# Reading a nanobody interface on a DUF374 domain-containing protein, mutation by mutation

The binder covers a surface built from helices and the loops beside them. Leu78, Leu81 and Trp107 of the target make it greasy, while Arg75, Lys82, Lys110 and Arg114 give it positive charge. Pro103 and Gln106 lie along one part, and a loop containing Gly113 and a stretch from Glu160 to Pro163 complete it. The target is a DUF374 domain-containing protein from Fibrobacterota, possibly one domain of a longer chain.

Target sequence: MRSLRIRLRVPEDFRPGILGLWHKDLLASTAAFKDKNVHILVSESNDGEFFAQAAKQLHYEVTRGSDTHGATNVRHLLKSLKDNRFVGMALDGPHGPALQVKPGSQWLSKASGRPLWLFCIKYGKHFRLNGWDNFIIPLPLTAIDIEIKYLLPENNSKKETQP

The binder is a nanobody, a single antibody domain that reaches its target mainly through three loops, CDR1 to CDR3. Its residues are numbered sequentially along the chain shown, not by an antibody scheme.

Starting binder sequence: QVQLVESGGGVVQPGRSLRLSCAASGSTSGIIRMGWYRQAPGKQRELVASIASIGDITNYADSVKGRFTISRDNSKNTMYLQMNSLKPEDTAVYYCYAVYNPNRGPRYGDFENYWGQGTQVTVSS

Predicted structure:
């Protein structure tokens, strides 16, 4: 039951692409984009199983898999991007290290040309679980401010020097 | 290594069309996306359009949506940009580019960008 008070701020050019999030922010991020037809990749771990079931109740489309470079998982995610849907992925999960971006989301952004977005979250009242990422559990009715930024900005405004 | 050769630029009147081509050669199997950037005098290079090698996902700058169409011919390793309803604001040097990912493990932080030499498009009365 989501009793969180979420304030979401997005860039002016916010558009379908990859929603990148840290594993520690999974609960707030999932609440923020419920009912938005987001397609997510969830690991085949036991923790992933519980999360996948919860996400389906929040009307996420779920693909299970451990490797975004595998042909089957990649094709499913690329199809959703082609259909102008958001695709959600944890940047550093399922096993960390915390706050280190794994290559799957970067590859998907580079291959598709779609933006890779990052959730930047400020929590009100919360507590953290001990673990590799100090997982955040927001308290009921707490305020949560979410700002979405580019993690991999498009080169539309960037200059690249030729070799 | 990848080499990119553009063609199809020229001088045209407003409202007319041009078709740019970009032929890729070399180690083309590592290309994961191709596209076009353009640079007008005094401006920074900007994305015009791109097309993914897998899934044929296209991207367009807002200023060209509905007027430009990117496509590719896999049998010729050639990418095309059909530019319709050209405006003076489209005047620029157009660069073909390719995003390349070497065939190595999942740590692809070494993506490479390859660029063509550019082709001039001039839209003027």
């Amino acid at each position: 039951m989501r009793s969180l008070r979420i304030r979401l701020r997005v860039p002016e050019d916010f558009r379908p692409g990859i929603l990148g999030l840290w594993h520690k922010d999974l609960l707030a991020s999932t609440a923020a984009f419920k009912d938005k037809n987001v397609h997510i990749l969830v690991s085949e771990s036991n923790d992933g199983e519980f999360f996948a079931q919860a996400a389906k109740q929040l009307h996420y489309e779920v693909t299970r898999g451990s490797d975004t470079h595998g042909a089957t998982n990649v094709r499913h995610l690329l199809k959703s991007l082609k259909d102008n849907r958001f695709v959600g992925m944890a940047l550093d999960g399922p096993h960390g290290p915390a706050l280190q971006v794994k290559p799957g989301s970067q590859w998907l952004s580079k291959a598709s040309g779609r933006p890779l977005w990052l959730f930047c979250i400020k929590y009100g009242k919360h507590f953290r679980l001990n673990g590799w990422d100090n997982f955040i559990i927001p308290l009921p009715l707490t305020a949560i401010d979410i700002e979405i930024k580019y993690l991999l900005p498009e080169n539309n405004s960037k200059k690249e020097t030729q070799p | 290594q990848v080499q990119l050769v553009e063609s199809g630029g020229g001088v045209v009147q407003p409202g007319r069309s041009l078709r740019l081509s970009c032929a890729a050669s070399g180690s083309t199997s590592g290309i994961i996306r191709m596209g076009w950037y353009r640079q007008a005098p005094g401006k920074q290079r900007e994305l015009v359009a791109s097309i993914a090698s897998i899934g044929d996902i296209t991207n367009y700058a807002d200023s060209v949506k509905g007027r430009f169409t990117i496509s590719r011919d896999n049998s010729k390793n050639t990418m095309y940009l059909q530019m319709n309803s050209l405006k003076p604001e489209d005047t620029a040097v157009y660069y073909c580019y390719a995003v390349y990912n070497p065939n190595r493990g999942p740590r692809y932080g070494d993506f490479e960008n390859y660029w063509g030499q550019g082709t001039q498009v001039t839209v003027s009365s």

All structures and binding outcomes here were estimated by computation from predicted interfaces; none has been measured.

In the starting model, the binder's Ile32 and Arg33 (CDR1) met the target around Lys110. Ile54, Gly55, Ile57, Thr58 and Asn59 (CDR2) ran from Leu78 and Lys82 to Arg114, and Phe111 (CDR3) lay against Trp107 and Lys110. Each design below changed the best design so far, beginning with this one.

## 1. N101W + Y108N

Flagging N101W + Y108N: probably far looser than the best design so far. Both positions are in CDR3. The binder's Asn101 had only grazed the target's Trp107, and its Tyr108 had only grazed Pro103. With both mutations, the model no longer settled on a placement it could trust, so there were no dependable new contacts to compare. Putting a large aromatic residue at 101 may have crowded the loop, but the two mutations came together and the blame cannot be divided. The starting design was kept.

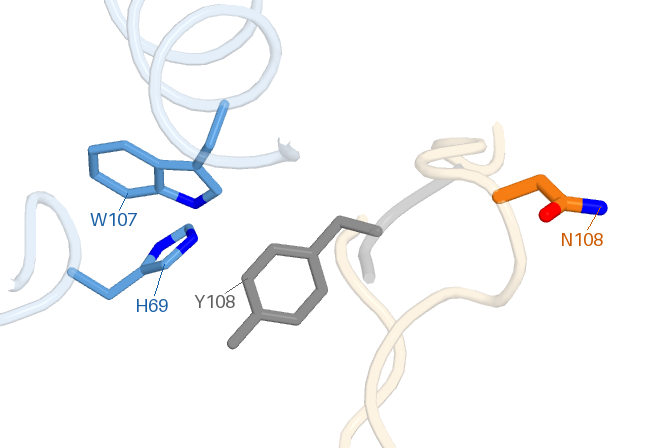
Y108N in close-up, with the old side chain in gray, the new one in orange and the target's His69 and Trp107 in blue. The close-ups each come from a single predicted structure, whose polar contacts are dashed; the text goes by what most predictions agree on, which may be fewer bonds.

## 2. F111G

F111G, compared with the best design so far, was predicted to reduce affinity for the target sharply. The binder's Phe111, in CDR3, had packed against the target's Trp107 and the side chain of Lys110. Glycine has no side chain to offer in its place, and the model lost its confident placement of the binder. The likely reason is the loss of a large aromatic surface beside Trp107. The mutation was dropped.

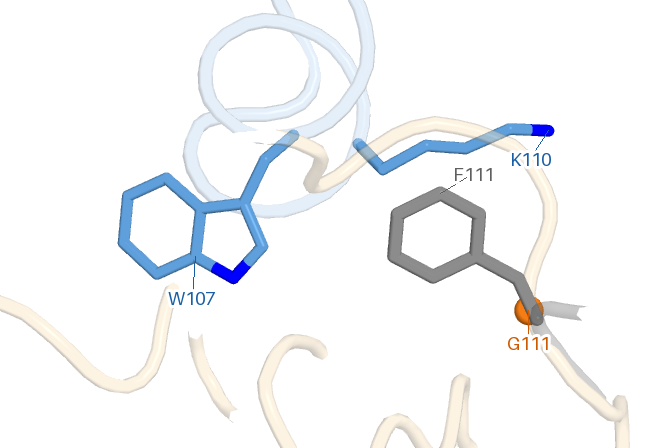
F111G in close-up, with the target's Trp107 and Lys110.

## 3. R107E

According to the structural model, R107E increased binding to the target. This CDR3 mutation replaced a positive side chain with a negative one. Yet the local contacts hardly changed: arginine had made only slight contact with the target's Pro103, and so did glutamate. A negative charge may suit a surface with several basic residues, but no new salt bridge appeared, so the contacts themselves do not explain the gain. R107E was carried forward into the best design so far.

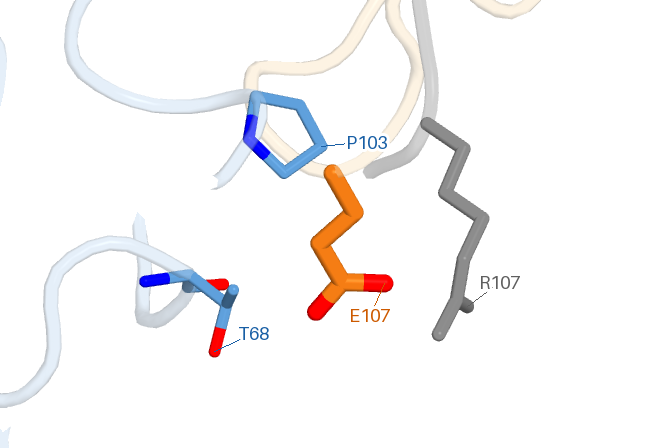
R107E in close-up, with the target's Thr68 and Pro103.

## 4. G55T

Entry note: the G55T variant of this binder was predicted to bind the target far less tightly than the best design so far. Gly55 sits in CDR2, where its backbone had formed a hydrogen bond to the target's Lys82. Threonine also has a backbone, so the mutation did not remove that possibility outright. What it added was a branched side chain, which may have had too little room here. The model found no reliable placement for the variant, and glycine was retained.

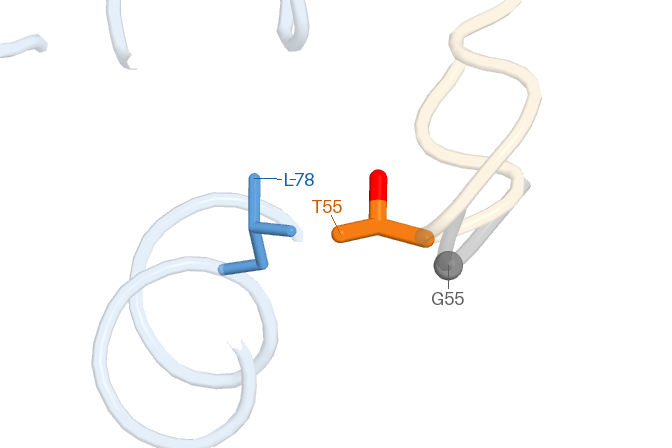
G55T in close-up, with the target's Leu78.

## 5. R33S

R33S, applied to this binder, was predicted to yield a much looser binder of the target. The side chain of Arg33, in CDR1, had formed a hydrogen bond to the backbone of the target's Lys110 and had packed against Gly113. Serine is polar too, but far shorter, and probably could not replace both the reach and the packing of arginine. No trustworthy placement remained in the model. Arg33 stayed in the design.

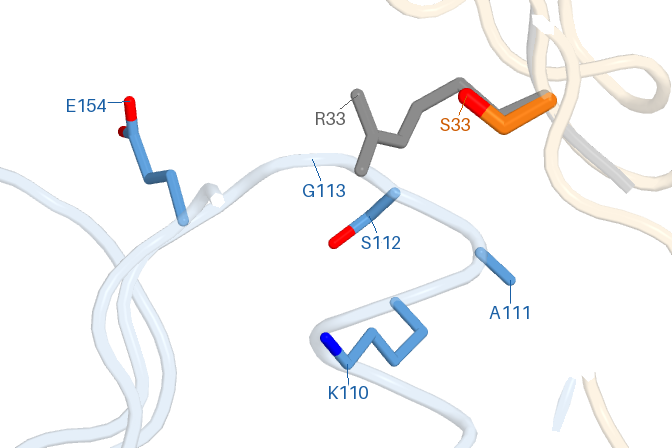
R33S in close-up, with the target's Lys110, Ala111, Ser112, Gly113 and Glu154.

## 6. I57V

Flagging I57V: probably indistinguishable from the best design so far. Ile57, in CDR2, had packed against the target's Leu78, Lys82 and Ser112. Valine, slightly smaller but still greasy and branched, kept all three contacts and added Leu81 and Arg114. Elsewhere, the binder's Ile54 lost its packing against the target's Trp107. That loss may have offset the local gains, which would fit a result with no clear change. The mutation was not carried forward from this trial.

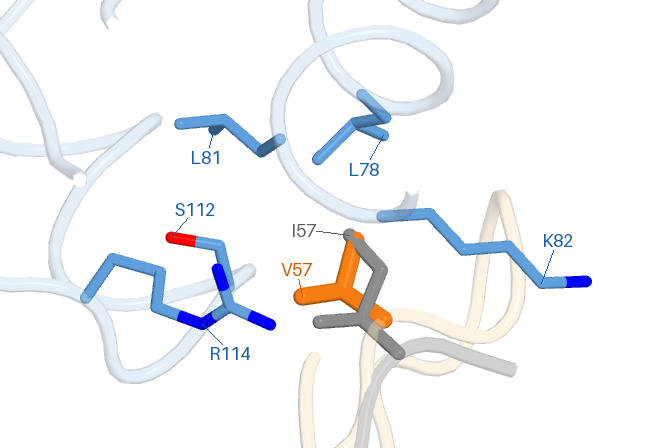
I57V in close-up, with the target's Leu78, Leu81, Lys82, Ser112 and Arg114.

## 7. G55D + F111D

G55D + F111D, compared with the best design so far, was predicted to reduce affinity for the target by a wide margin. Before the change, the backbone of the binder's Gly55 had bonded to the target's Lys82, and Phe111 had packed against Trp107 and Lys110. Afterward, neither aspartate had a dependable set of contacts, because the model had no confident placement. At 111, a small charged side chain is probably a poor substitute for an aromatic one beside Trp107. Other replacements at each position had already been predicted to do badly alone, but this pair does not show how much each aspartate cost. Neither was kept.

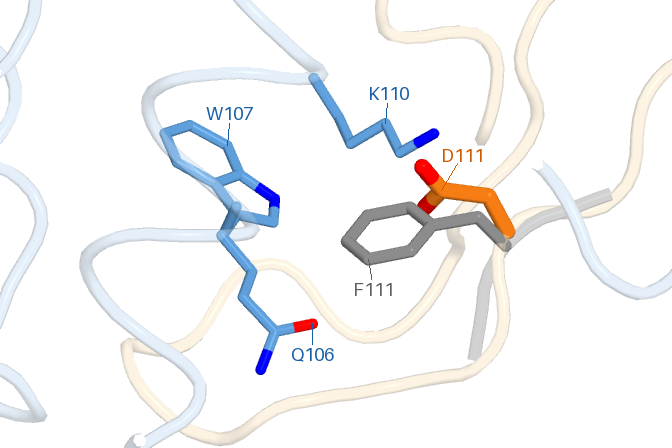
F111D in close-up, with the target's Gln106, Trp107 and Lys110.

## 8. I57V + G109I

According to the structural model, I57V + G109I increased binding to the target. At 57, in CDR2, valine again touched the target's Leu78, Leu81, Lys82, Ser112 and Arg114, and Ile54 again lost its contact with Trp107. The new element was in CDR3: Gly109 had barely reached Pro103, whereas Ile109 packed against both Pro103 and Gln106. Since I57V alone had made no clear difference, the added greasy surface at 109 is the likelier source of the gain, although the two mutations could also have worked jointly. Both were carried forward.

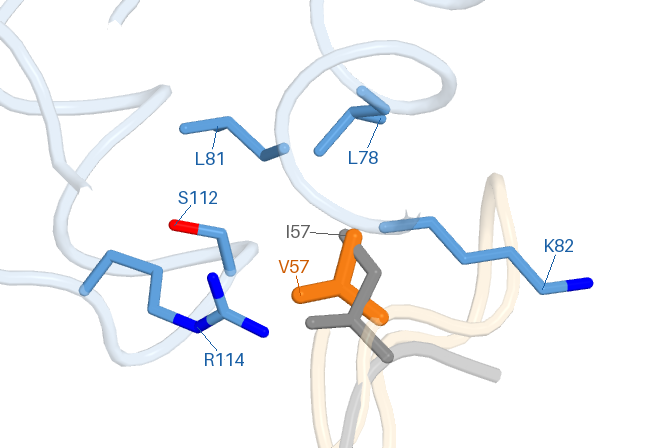
I57V in close-up, with the target's Leu78, Leu81, Lys82, Ser112 and Arg114.

## 9. V57M

Entry note: the V57M variant of this binder was predicted to bind the target far less tightly than the best design so far. Methionine kept the contacts of Val57 with the target's Leu81, Lys82, Ser112 and Arg114, but lost Leu78. Elsewhere, Arg33 no longer packed against Ala111, and the backbone hydrogen bond from Thr58 to Arg114 disappeared. There were gains too: Ile54 regained Trp107, while the backbones of Gly55 and Arg104 bonded to Lys82 and Trp107. The longer, more flexible methionine may simply fit this spot less well than valine or isoleucine. Val57 was retained.

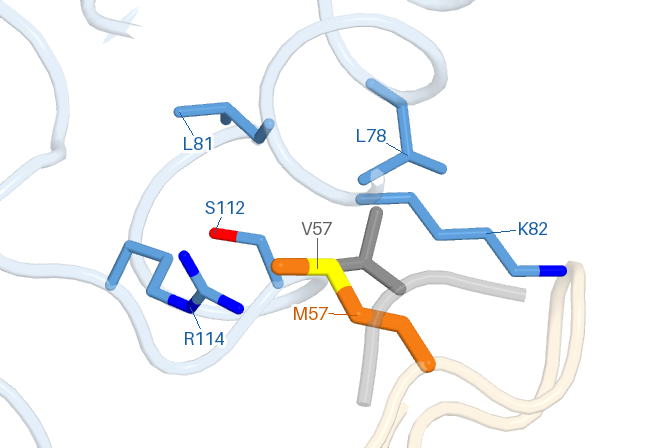
V57M in close-up, with the target's Leu78, Leu81, Lys82, Ser112 and Arg114.

## 10. D110N

D110N, applied to this binder, was predicted to yield a tighter binder of the target. Neither the old aspartate nor the new asparagine, in CDR3, had a steady contact with the target. The changes appeared around the target's Trp107 instead: the binder's Ile54 and Ile109 now packed against it, and the backbone of Arg104 formed a hydrogen bond to it. Removing a negative charge may have let the loop settle differently, but that is only an inference from indirect changes. D110N joined the best design so far.

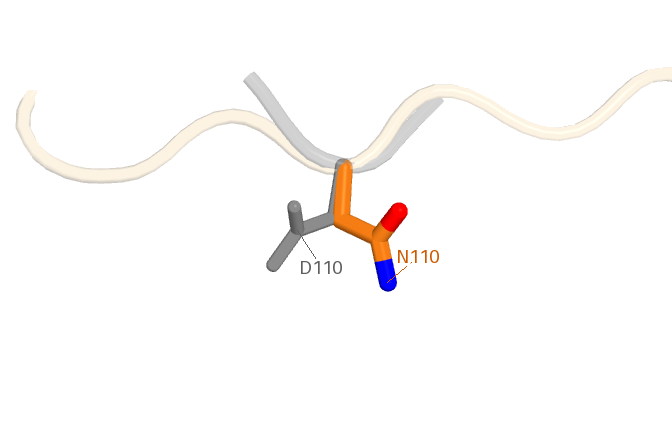
D110N in close-up, where no target residue lies close enough to be drawn.

## 11. N59I

Flagging N59I: probably far looser than the best design so far. The side chain of Asn59, in CDR2, had formed hydrogen bonds to the backbone of the target's Ser112 and to Arg114, while also packing against Gly113. Isoleucine kept only the packing, since its side chain cannot form hydrogen bonds. Arg33 also lost Ala111, and Val57 lost Leu81 and Arg114. Asp56 gained a salt bridge with Lys82, but this evidently did not compensate in the prediction. Asn59 was kept.

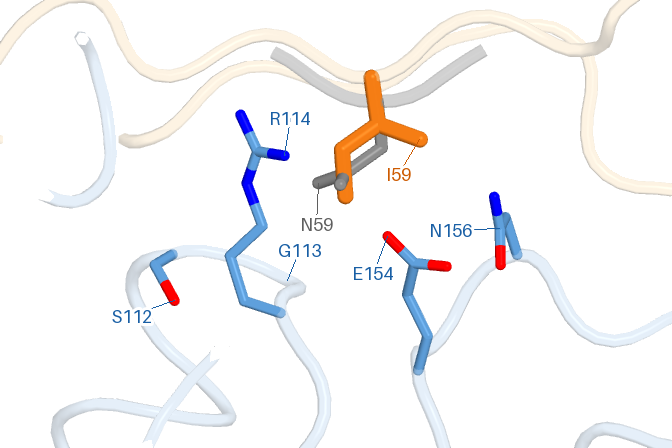
N59I in close-up, with the target's Ser112, Gly113, Arg114, Glu154 and Asn156.

## 12. A52L + I54M

A52L + I54M, compared with the best design so far, was predicted to reduce affinity for the target greatly. Both residues are in CDR2. Ala52 had touched the target's Ala111 and Ser112 only lightly, while Ile54 had packed against Arg75, Leu78 and Trp107. The variant had no reliable placement, so its new contacts cannot be read. Both mutations kept a greasy character, so a change in size or shape may be what mattered, but the pair does not reveal which one did the harm. The previous residues remained.

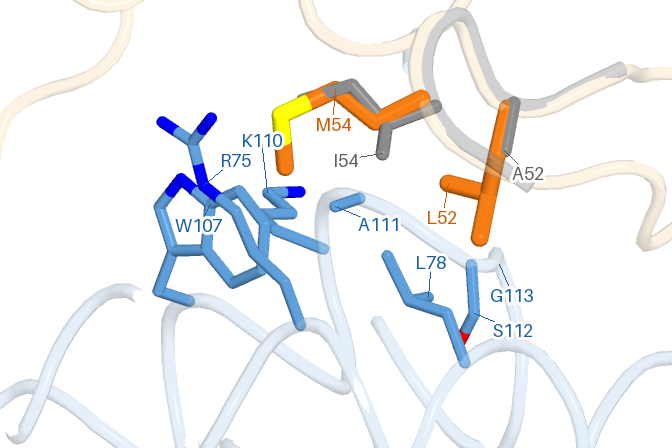
A52L and I54M in close-up, with the target's Arg75, Leu78, Trp107, Lys110, Ala111, Ser112 and Gly113.

## 13. F111Y

According to the structural model, F111Y decreased binding to the target, a clear loss. Tyrosine kept the aromatic ring and its packing against the target's Lys110. Its side chain also gained a hydrogen bond to the backbone of Trp107, but the packing against Trp107 was lost. Further away, Ile32 lost Trp107, Tyr97 lost Pro163, and the backbone bond from Arg104 to Trp107 vanished. The added polar group probably suited this greasy contact less well than plain phenylalanine. Phe111 was retained.

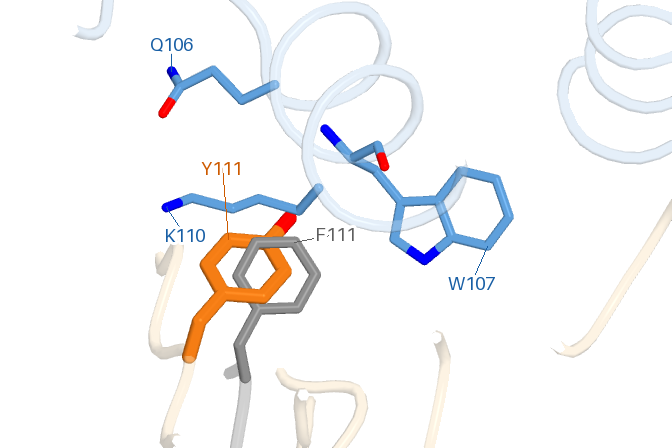
F111Y in close-up, with the target's Gln106, Trp107 and Lys110.

## 14. R33K + I54K

Entry note: the R33K + I54K variant of this binder was predicted to bind the target far less tightly than the best design so far. Arg33 had bonded through its side chain to the backbone of the target's Lys110 and packed against Ala111 and Gly113, despite the like charge of Lys110 nearby. Ile54 had packed against Arg75, Leu78 and Trp107. With two lysines, the model gave no trustworthy placement. A positive charge at 54, near Arg75, is a plausible problem, but the separate effect of R33K remains unknown. Neither mutation was kept.

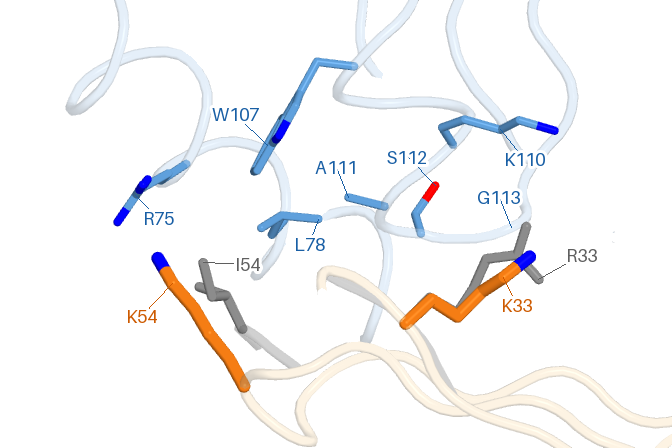
R33K and I54K in close-up, with the target's Arg75, Leu78, Trp107, Lys110, Ala111, Ser112 and Gly113.

## 15. I32T

I32T, applied to this binder, was predicted to yield a much looser binder of the target. Ile32, in CDR1, had packed against the target's Trp107, Lys110 and Ala111. Threonine is smaller and more polar, so it probably offered too little greasy surface there. The model lost its confident placement, and Ile32 was retained.

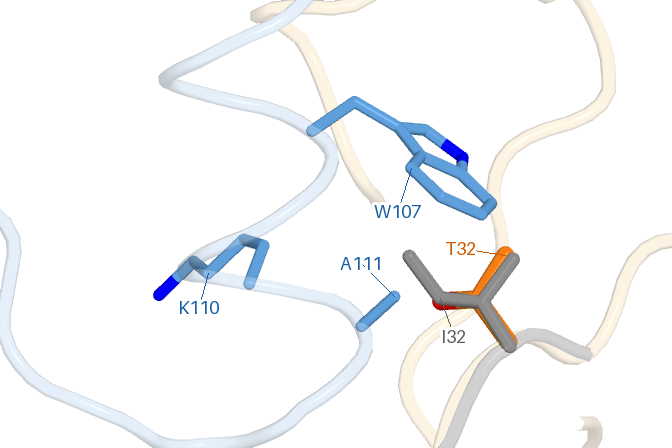
I32T in close-up, with the target's Trp107, Lys110 and Ala111.

## The best design and what this target wants

The best design overall was the one reached with D110N. It combined R107E, I57V, G109I and D110N, and was predicted to bind far more tightly than the starting design, through a confidently modelled interface.

Final binder sequence: QVQLVESGGGVVQPGRSLRLSCAASGSTSGIIRMGWYRQAPGKQRELVASIASIGDVTNYADSVKGRFTISRDNSKNTMYLQMNSLKPEDTAVYYCYAVYNPNRGPEYINFENYWGQGTQVTVSS

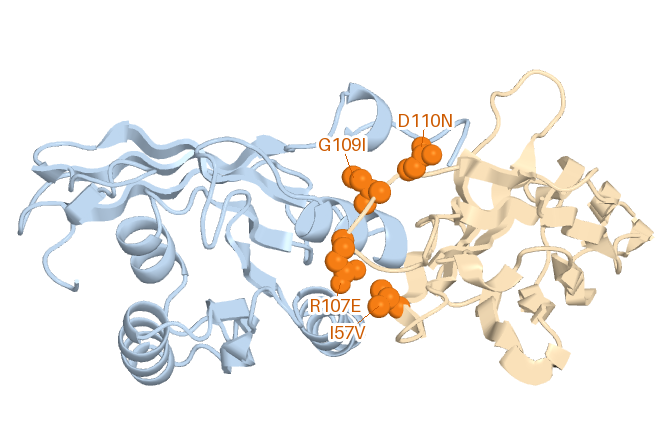
The whole final complex, with the target in pale blue, the binder in pale orange and the side chains that differ from the start as orange spheres.

The predictions favor a greasy contact centered on the target's Trp107. At binder position 111, phenylalanine did better than tyrosine or glycine, and aspartate failed as part of a pair. Position 32 favored isoleucine over threonine. Isoleucine at 54 also belongs to this contact, though methionine and lysine there were tried only alongside other mutations. Isoleucine at 109 is a promising addition near Pro103, Gln106 and Trp107, but it arrived together with I57V.

Beside that center, the target seems to want specific polar partners. Arg33 reaches the backbone of Lys110, and serine could not stand in for it; lysine was not tested alone. Asn59 bonds to the backbone of Ser112 and to Arg114, and isoleucine lost both bonds. Position 57 favors a compact, branched, greasy side chain: valine and isoleucine were about equal, while methionine did much worse. Glycine is the safest choice at 55, where threonine failed alone and aspartate failed in a pair.

Charge needs more caution. Glutamate at 107 and asparagine at 110 were both favored, yet one adds negative charge and the other removes it, and neither gain came with a clear new contact of its own. They are better treated as local preferences than as a general rule. What to avoid is clearer: trimming or adding polarity to the greasy residues facing Trp107, and giving up the side-chain hydrogen bonds of Arg33 and Asn59.